Client: The target is a MaoC family dehydratase, with this sequence: MPSDIPQSVVGEELPKGVFTSTVVVDCEHIEKMLHKATRNQFTFYSDEPERLGGDATHPAPLAYIVAGIGF

The starting design is a 93-residue minibinder: DNNYSKMRVIIDTIAVIDFDKKTGKLKVVVNQIANIIFESGEVIVLSGGAELEVDVPDSATDEEVRRLAFRIKSRLEAIAALKIYLKFKKALQ

Predicted starting complex, target first:
Amino acid sequence: MPSDIPQSVVGEELPKGVFTSTVVVDCEHIEKMLHKATRNQFTFYSDEPERLGGDATHPAPLAYIVAGIGF
Amino acid sequence: DNNYSKMRVIIDTIAVIDFDKKTGKLKVVVNQIANIIFESGEVIVLSGGAELEVDVPDSATDEEVRRLAFRIKSRLEAIAALKIYLKFKKALQ
């Protein structure tokens, strides 16, 4: 697996700055539409509604992405 | 095909923040490269990006501009990741 790169390097300079970051997530299919994600000490899951073959036990992948936009 | 049952997703981001005090324009540009690594050792490489330019009120303090810039950066990172997600889903069809 790729190296453990730091979460981010944040510059404090304005009006111009260049910032880099690396995010690594390990994903594993469990069953049906249920997937497990691991990032460092954090574990979270994704599922789908029953109409899409899931059990509606966790947010869909798109829900996580949309939430990320709103944070 | 179980090639997709286990994978590591790596997103590398470069963000450029530029604030022009004369015009009051704050521009944030985000570019991302995703490496999606399967248990087999196969790798899919995808790219995404997003940018936004906003007008900043003359009354904004430097700290308020900084906070706005980093909030925009975080949101653009999510938008860029959405584009990568959509490309990945298309690649699996």

How does it sit on the target?

Consultant: Every structure and binding outcome here is predicted, and none is measured. The binder's first strand pairs backbone to backbone with the target from Gly17 to Cys27, and binder Arg8 forms a salt bridge with target Asp26. The binder's helix lays Ala78, Ile79, Leu82 and Tyr85 against a helical patch made of target Pro61, Ile65, Gly68 and Ile69. This design is our first baseline.

Client: Does the mutant with binder swaps V9R, V65H and L82V bind more tightly or more loosely?

Consultant: More loosely, by prediction, so the baseline stays. Binder Arg9 keeps the backbone bond to target Val25, and position 65 has no steady contact either way. The shorter Val82 only grazes target Ile65, which also loses binder Tyr85. Thinner packing may contribute, but no swap is isolated.

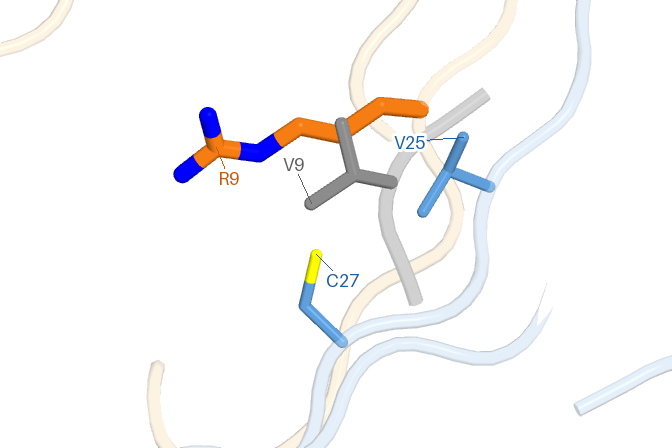
V9R beside target Val25 and Cys27, with the old side chain gray, the new one orange and target residues blue. The close-ups each come from a single predicted structure, whose polar contacts are dashed; the discussion ignores those that don't recur across predictions.

Client: Do M7W, A15Y, N35E and A78I give better affinity?

Consultant: No, predicted affinity is about equal, and none is kept. Binder Trp7 adds packing on target Cys27, His29 and His35, Tyr15 on target Phe19, and Ile78 on target Ile65. Binder Glu35 makes no steady contact, and Ile79 loses target Ile69. More contacts need not mean a better design.

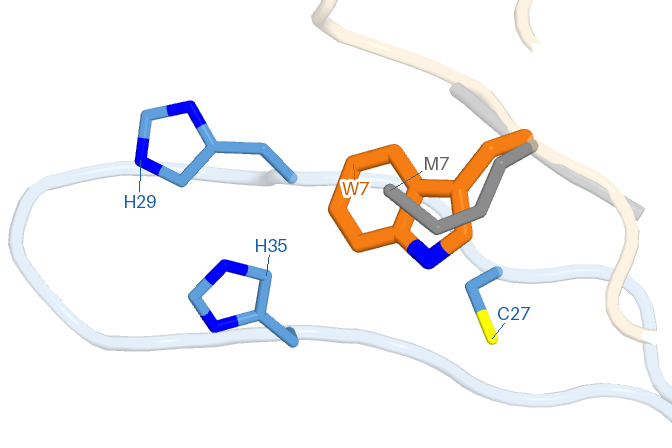
M7W with target Cys27, His29 and His35.

Client: Does M7W alone make the binder less effective?

Consultant: No, it is predicted to bind more effectively, and becomes the baseline. Binder Trp7 retains methionine's backbone bond to target Cys27, and its broad ring lies against that residue, His29 and His35, which probably explains the gain. The previous mutant's other swaps apparently offset it.

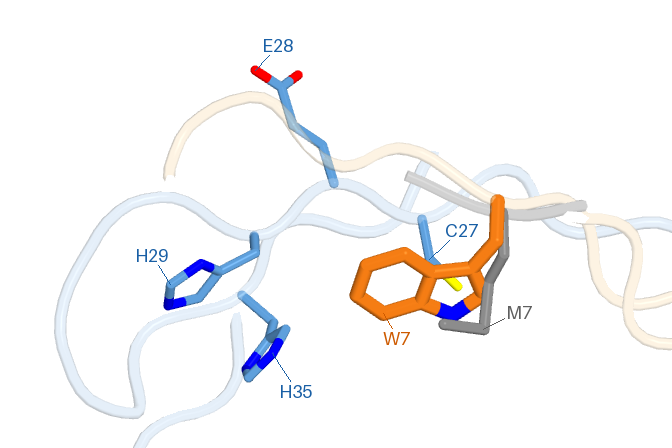
M7W among target Cys27, Glu28, His29 and His35.

Client: With I17S, V65M and L82T, is binding tighter or looser?

Consultant: Neither; modelled binding is about the same, so they are dropped. Binder Ser17 holds the backbone bond to target Gly17 but gives up target Phe19, which binder Lys73 now meets, perhaps compensating. Thr82 still rests on target Ile65, and binder position 65 still just brushes target Leu14.

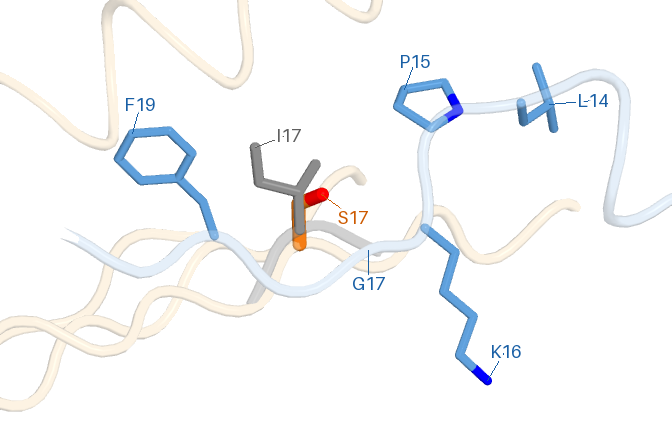
I17S near target Leu14, Pro15, Gly17 and Phe19.

Client: Does F19Y improve affinity?

Consultant: No, computed affinity is about level, and the baseline holds. The binder's own Phe19 touches target Leu14, whereas tyrosine finds no lasting partner, so that contact seems dispensable.

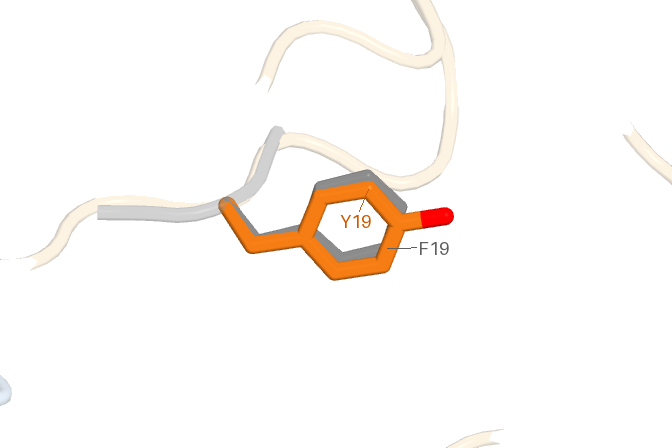
F19Y, with the old binder laid onto the new pose and no target residue close enough to draw.

Client: Does A78P make binding less effective?

Consultant: No, more effective in the prediction, and Pro78 joins the baseline. Like alanine, it sits against target Gly68 and Ile69, so the contacts don't explain the gain. Proline usually strains a helix, but here its compact ring may suit the flat surface at a glycine.

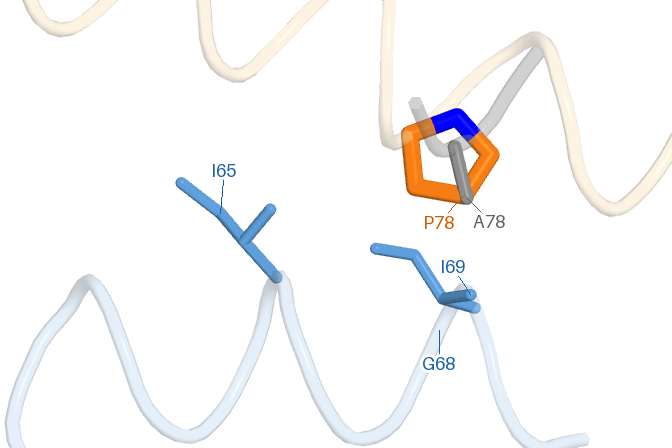
A78P against target Ile65, Gly68 and Ile69.

Client: Does R66K tighten or loosen binding?

Consultant: Neither, as modelled, so binder Arg66 stays. Lysine preserves the positive charge but only skims target Leu14, where arginine packs. Again that contact appears to matter little.

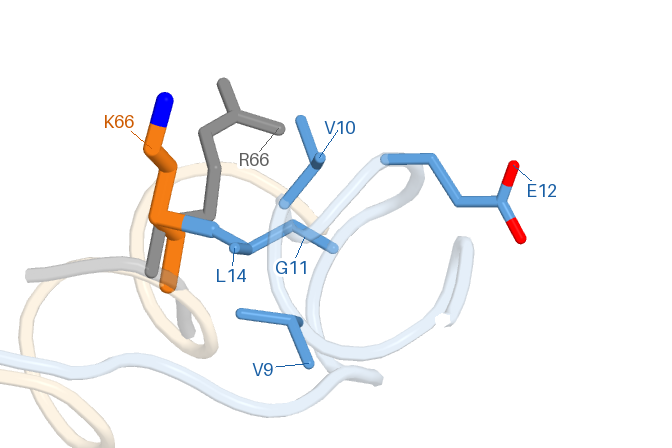
R66K near target Val9, Val10, Glu12 and Leu14.

Client: Is affinity better with F19M?

Consultant: No, it is expected to be about equal, and the swap is left out. In this baseline, neither phenylalanine nor methionine at binder position 19 has a steady hold on the target.

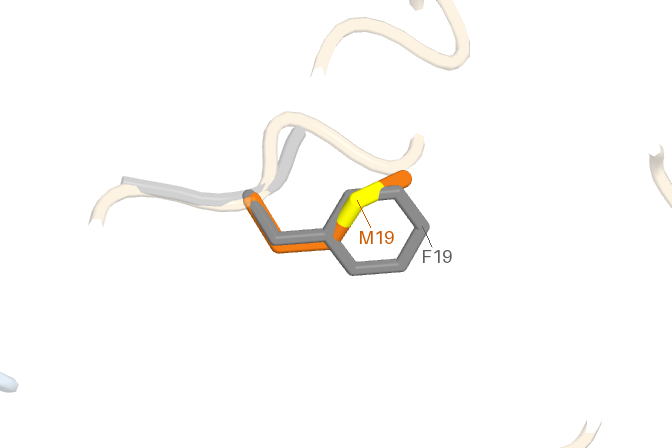
F19M, with the old binder overlaid on the new pose and no target residue near enough to show.

Client: Do W7S, I11L, R66Y and P78S render the binder less effective?

Consultant: Yes, predicted binding is weaker, and the baseline stands. Binder Ser7 keeps its backbone bond but loses the ring's packing on target Cys27, His29 and His35, a plausible cost. Ser78 replaces the favorable proline, though it adds a hydrogen bond to target Gly68's backbone. Leu11 still pairs with target Val23, and Tyr66 meets target Pro6 instead of Leu14.

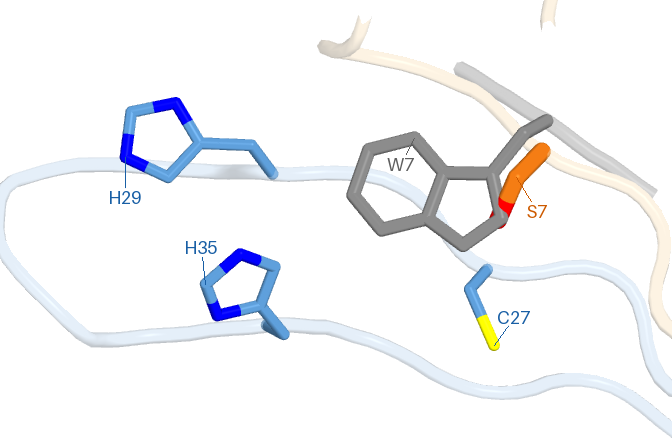
W7S with target Cys27, His29 and His35.

Client: Does the mutant with T23K, D62E and R75Y hold more tightly or more loosely?

Consultant: Far more loosely, by prediction, so it is set aside. Binder Arg75 hydrogen-bonds to the backbone of target Ile69 and Phe71, while tyrosine merely grazes Phe71. Binder positions 23 and 62 have no steady contact before or after. Arginine is well suited to backbone oxygens, making its loss the likeliest cause, though it is not tested alone.

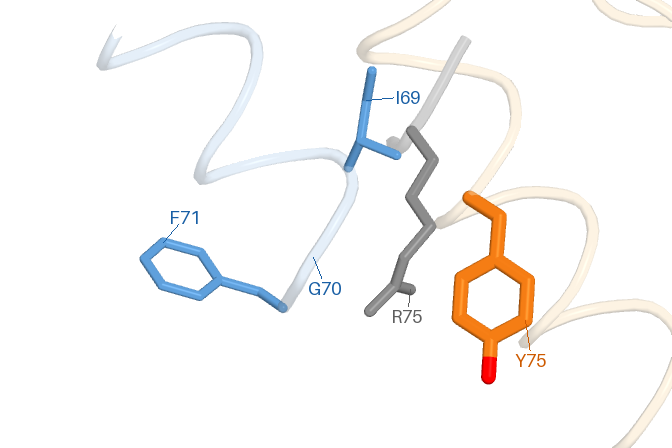
R75Y beside target Ile69, Gly70 and Phe71.

Client: Do S5K, A15K and D62E raise affinity?

Consultant: No, computed affinity is about equal, so none carries forward. Binder Lys5 adds packing on target Glu28 and His29 and another hydrogen bond to His29's backbone. Lys15 adds packing on target Phe19 and a bond to Ser21, while binder Glu62 stays clear. These additions bring no evident net benefit.

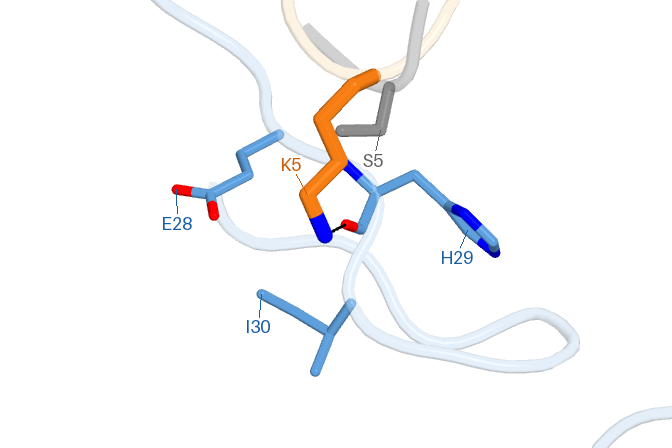
S5K near target Glu28, His29 and Ile30.

Client: Is the binder less effective with S5E, T13S, V16A and P78I?

Consultant: Yes, less effective as modelled, and the baseline is unchanged. Binder Glu5 and Ser13 keep their backbone bonds, and position 16 remains marginal. Ile78 reaches target Ile65 as well as Gly68 and Ile69. Losing proline may hurt, as may losing strand-favoring threonine and valine; the contacts don't settle it.

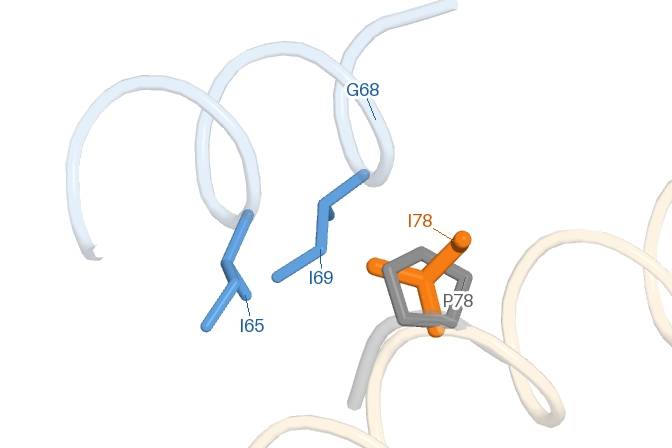
P78I against target Ile65, Gly68 and Ile69.

Client: What about S5K, F19Y and S74R: tighter or looser?

Consultant: Tighter, the prediction says, and all three enter the baseline. Binder Lys5 adds packing on target Glu28, whose charge it complements, and an extra hydrogen bond to target His29's backbone. Binder positions 19 and 74 show no steady contact before or after. Since S5K also appears in a mutant that makes no headway, it cannot simply take the credit.

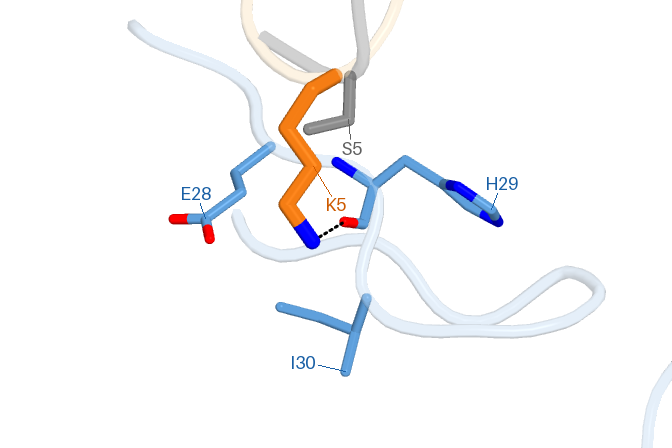
S5K alongside target Glu28, His29 and Ile30.

Client: Does K5E give better affinity than that baseline?

Consultant: No, about equal predicted affinity, so Lys5 stays. Binder Glu5 keeps only the backbone pairing with target His29, while Trp7 picks up target Glu28. Tolerating a charge reversal suggests that lysine's side chain is not essential here.

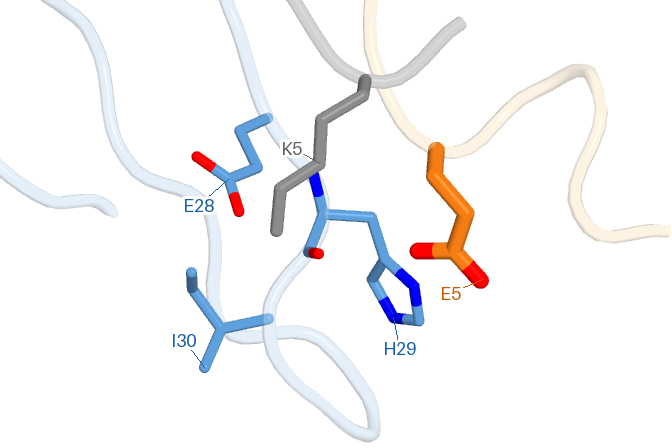
K5E near target Glu28, His29 and Ile30.

Client: Does D62E by itself make binding less effective?

Consultant: No, it is modelled as equally effective, and is not kept. The longer binder Glu62 just brushes target Leu14. This strengthens the suspicion that R75Y drives the large loss when the two occur together.

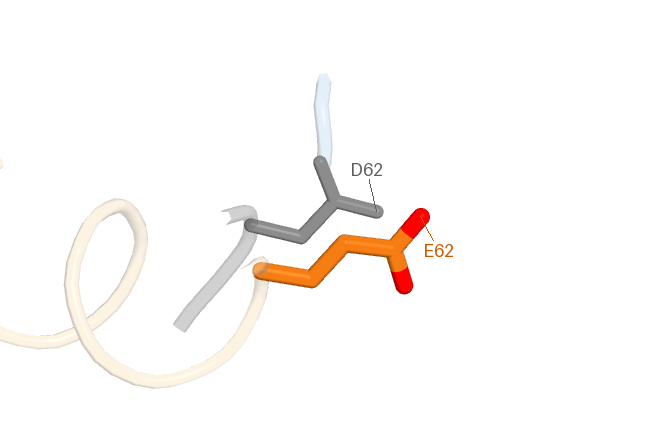
D62E, with no target residue close enough to draw.

Client: Does the I17Y mutant bind more tightly or more loosely?

Consultant: Neither, by prediction, so binder Ile17 remains. Tyrosine keeps the backbone bond to target Gly17 and the contact with Phe19, trading packing on target Pro15 for Gly17. Binder Ala15 and Arg66 also reach target Phe19, and Glu77 bonds to target Ser21, without evident benefit.

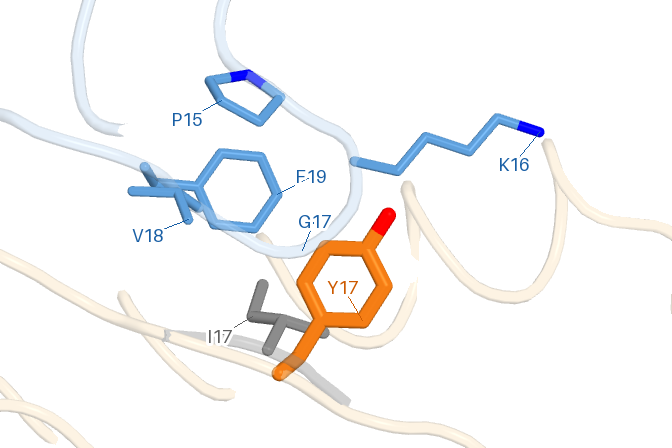
I17Y beside target Pro15, Gly17 and Phe19.

Client: Does V9N improve affinity?

Consultant: No, predicted affinity is poorer, and binder Val9 stays. The backbone bond to target Val25 survives, so the contacts offer no explanation. Valine is branched, nonpolar and comfortable in a strand; asparagine may support the pairing less well.

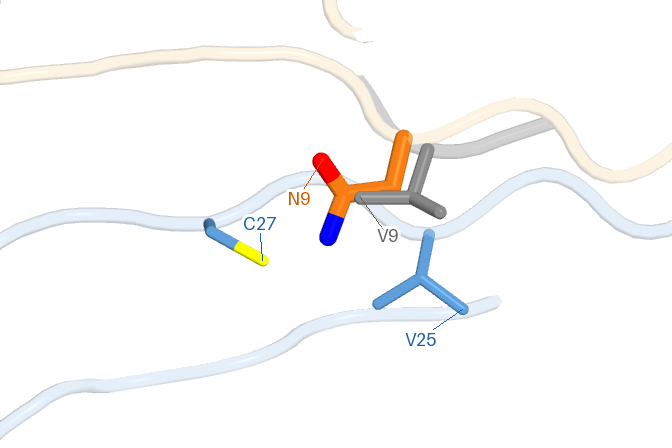
V9N with target Val25 and Cys27.

Client: Do V9S, D12L, R66W and L82M leave the binder less effective?

Consultant: Yes, far less effective in the prediction, so all are dropped. Binder Leu12 loses aspartate's hydrogen bond to target Thr22. Ser9 keeps its backbone bond but, like arginine and asparagine, puts a polar group in valine's place. Both swaps may contribute. New packing, including binder Trp66 on target Phe19 and Met82 on target Leu62 and Ile69, does not rescue the mutant.

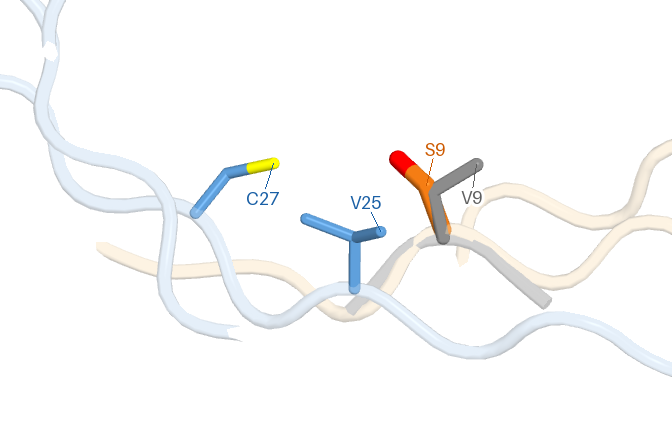
V9S with target Val25 and Cys27.

Client: With W7Y, I14K, K27S and F88L, is binding tighter or looser?

Consultant: Tighter, as computed, and all four are kept. Binder Lys14 lies across target Val18 and Thr20, which isoleucine hardly reaches. Tyr7 retains ring packing on target Cys27 and His35 but not His29, and binder Lys5 loses its extra bond to that histidine. Binder positions 27 and 88 have no steady contact. Lysine's longer reach may help, but no swap is isolated.

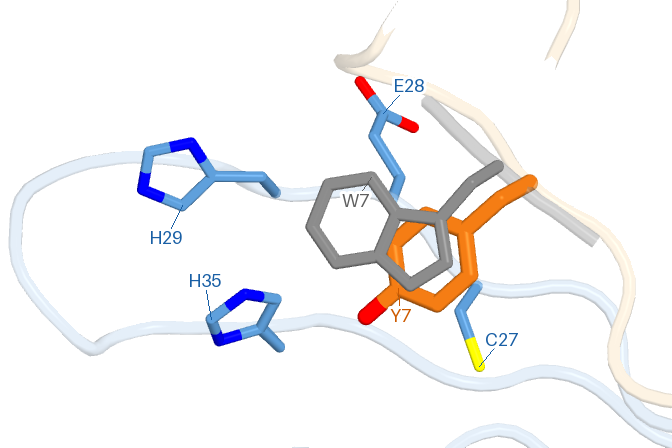
W7Y among target Cys27, Glu28, His29 and His35.

Client: Which design is best overall?

Consultant: That last mutant, with far better predicted binding than the start and a confidently modelled interface. It carries S5K, M7Y, I14K, F19Y, K27S, S74R, A78P and F88L: DNNYKKYRVIIDTKAVIDYDKKTGKLSVVVNQIANIIFESGEVIVLSGGAELEVDVPDSATDEEVRRLAFRIKRRLEPIAALKIYLKLKKALQ

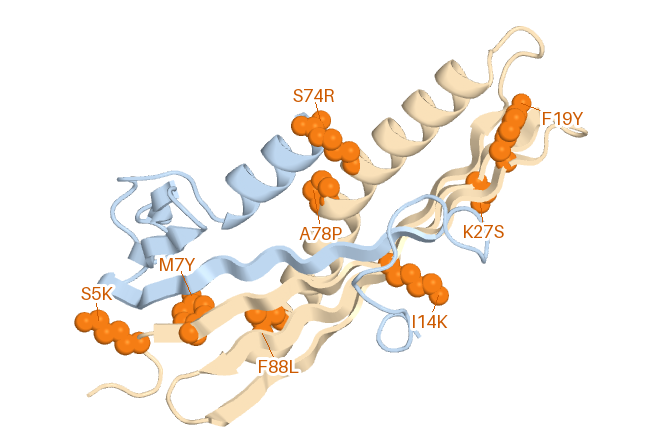
The final complex, with the target pale blue, the binder pale orange and side chains that differ from the start as orange spheres.

Client: What does this target want from a binder?

Consultant: The predictions favor a binder strand paired along target Gly17 to Cys27, with an aromatic ring at binder position 7 against target Cys27 and His35, and valine at binder position 9. The best design also sets Arg8 against target Asp26, Asp12 against target Thr22, and Lys14 across target Val18 and Thr20, though their separate contributions are untested.

On the binder's helix, they favor compact Pro78 against target Gly68 and Ile69, with Ile79, Leu82 and Tyr85 covering the nonpolar patch. Binder Arg75 bonds to the backbone of target Phe71, as does Arg74 in the final model.

They argue against polar replacements for binder Val9 and, less certainly because those swaps come in groups, against losing the ring at 7, Asp12, Arg75 or Pro78. Binder positions 5, 17, 19, 62 and 66 tolerate the single swaps tried, and extra contacts alone are a poor guide to predicted affinity.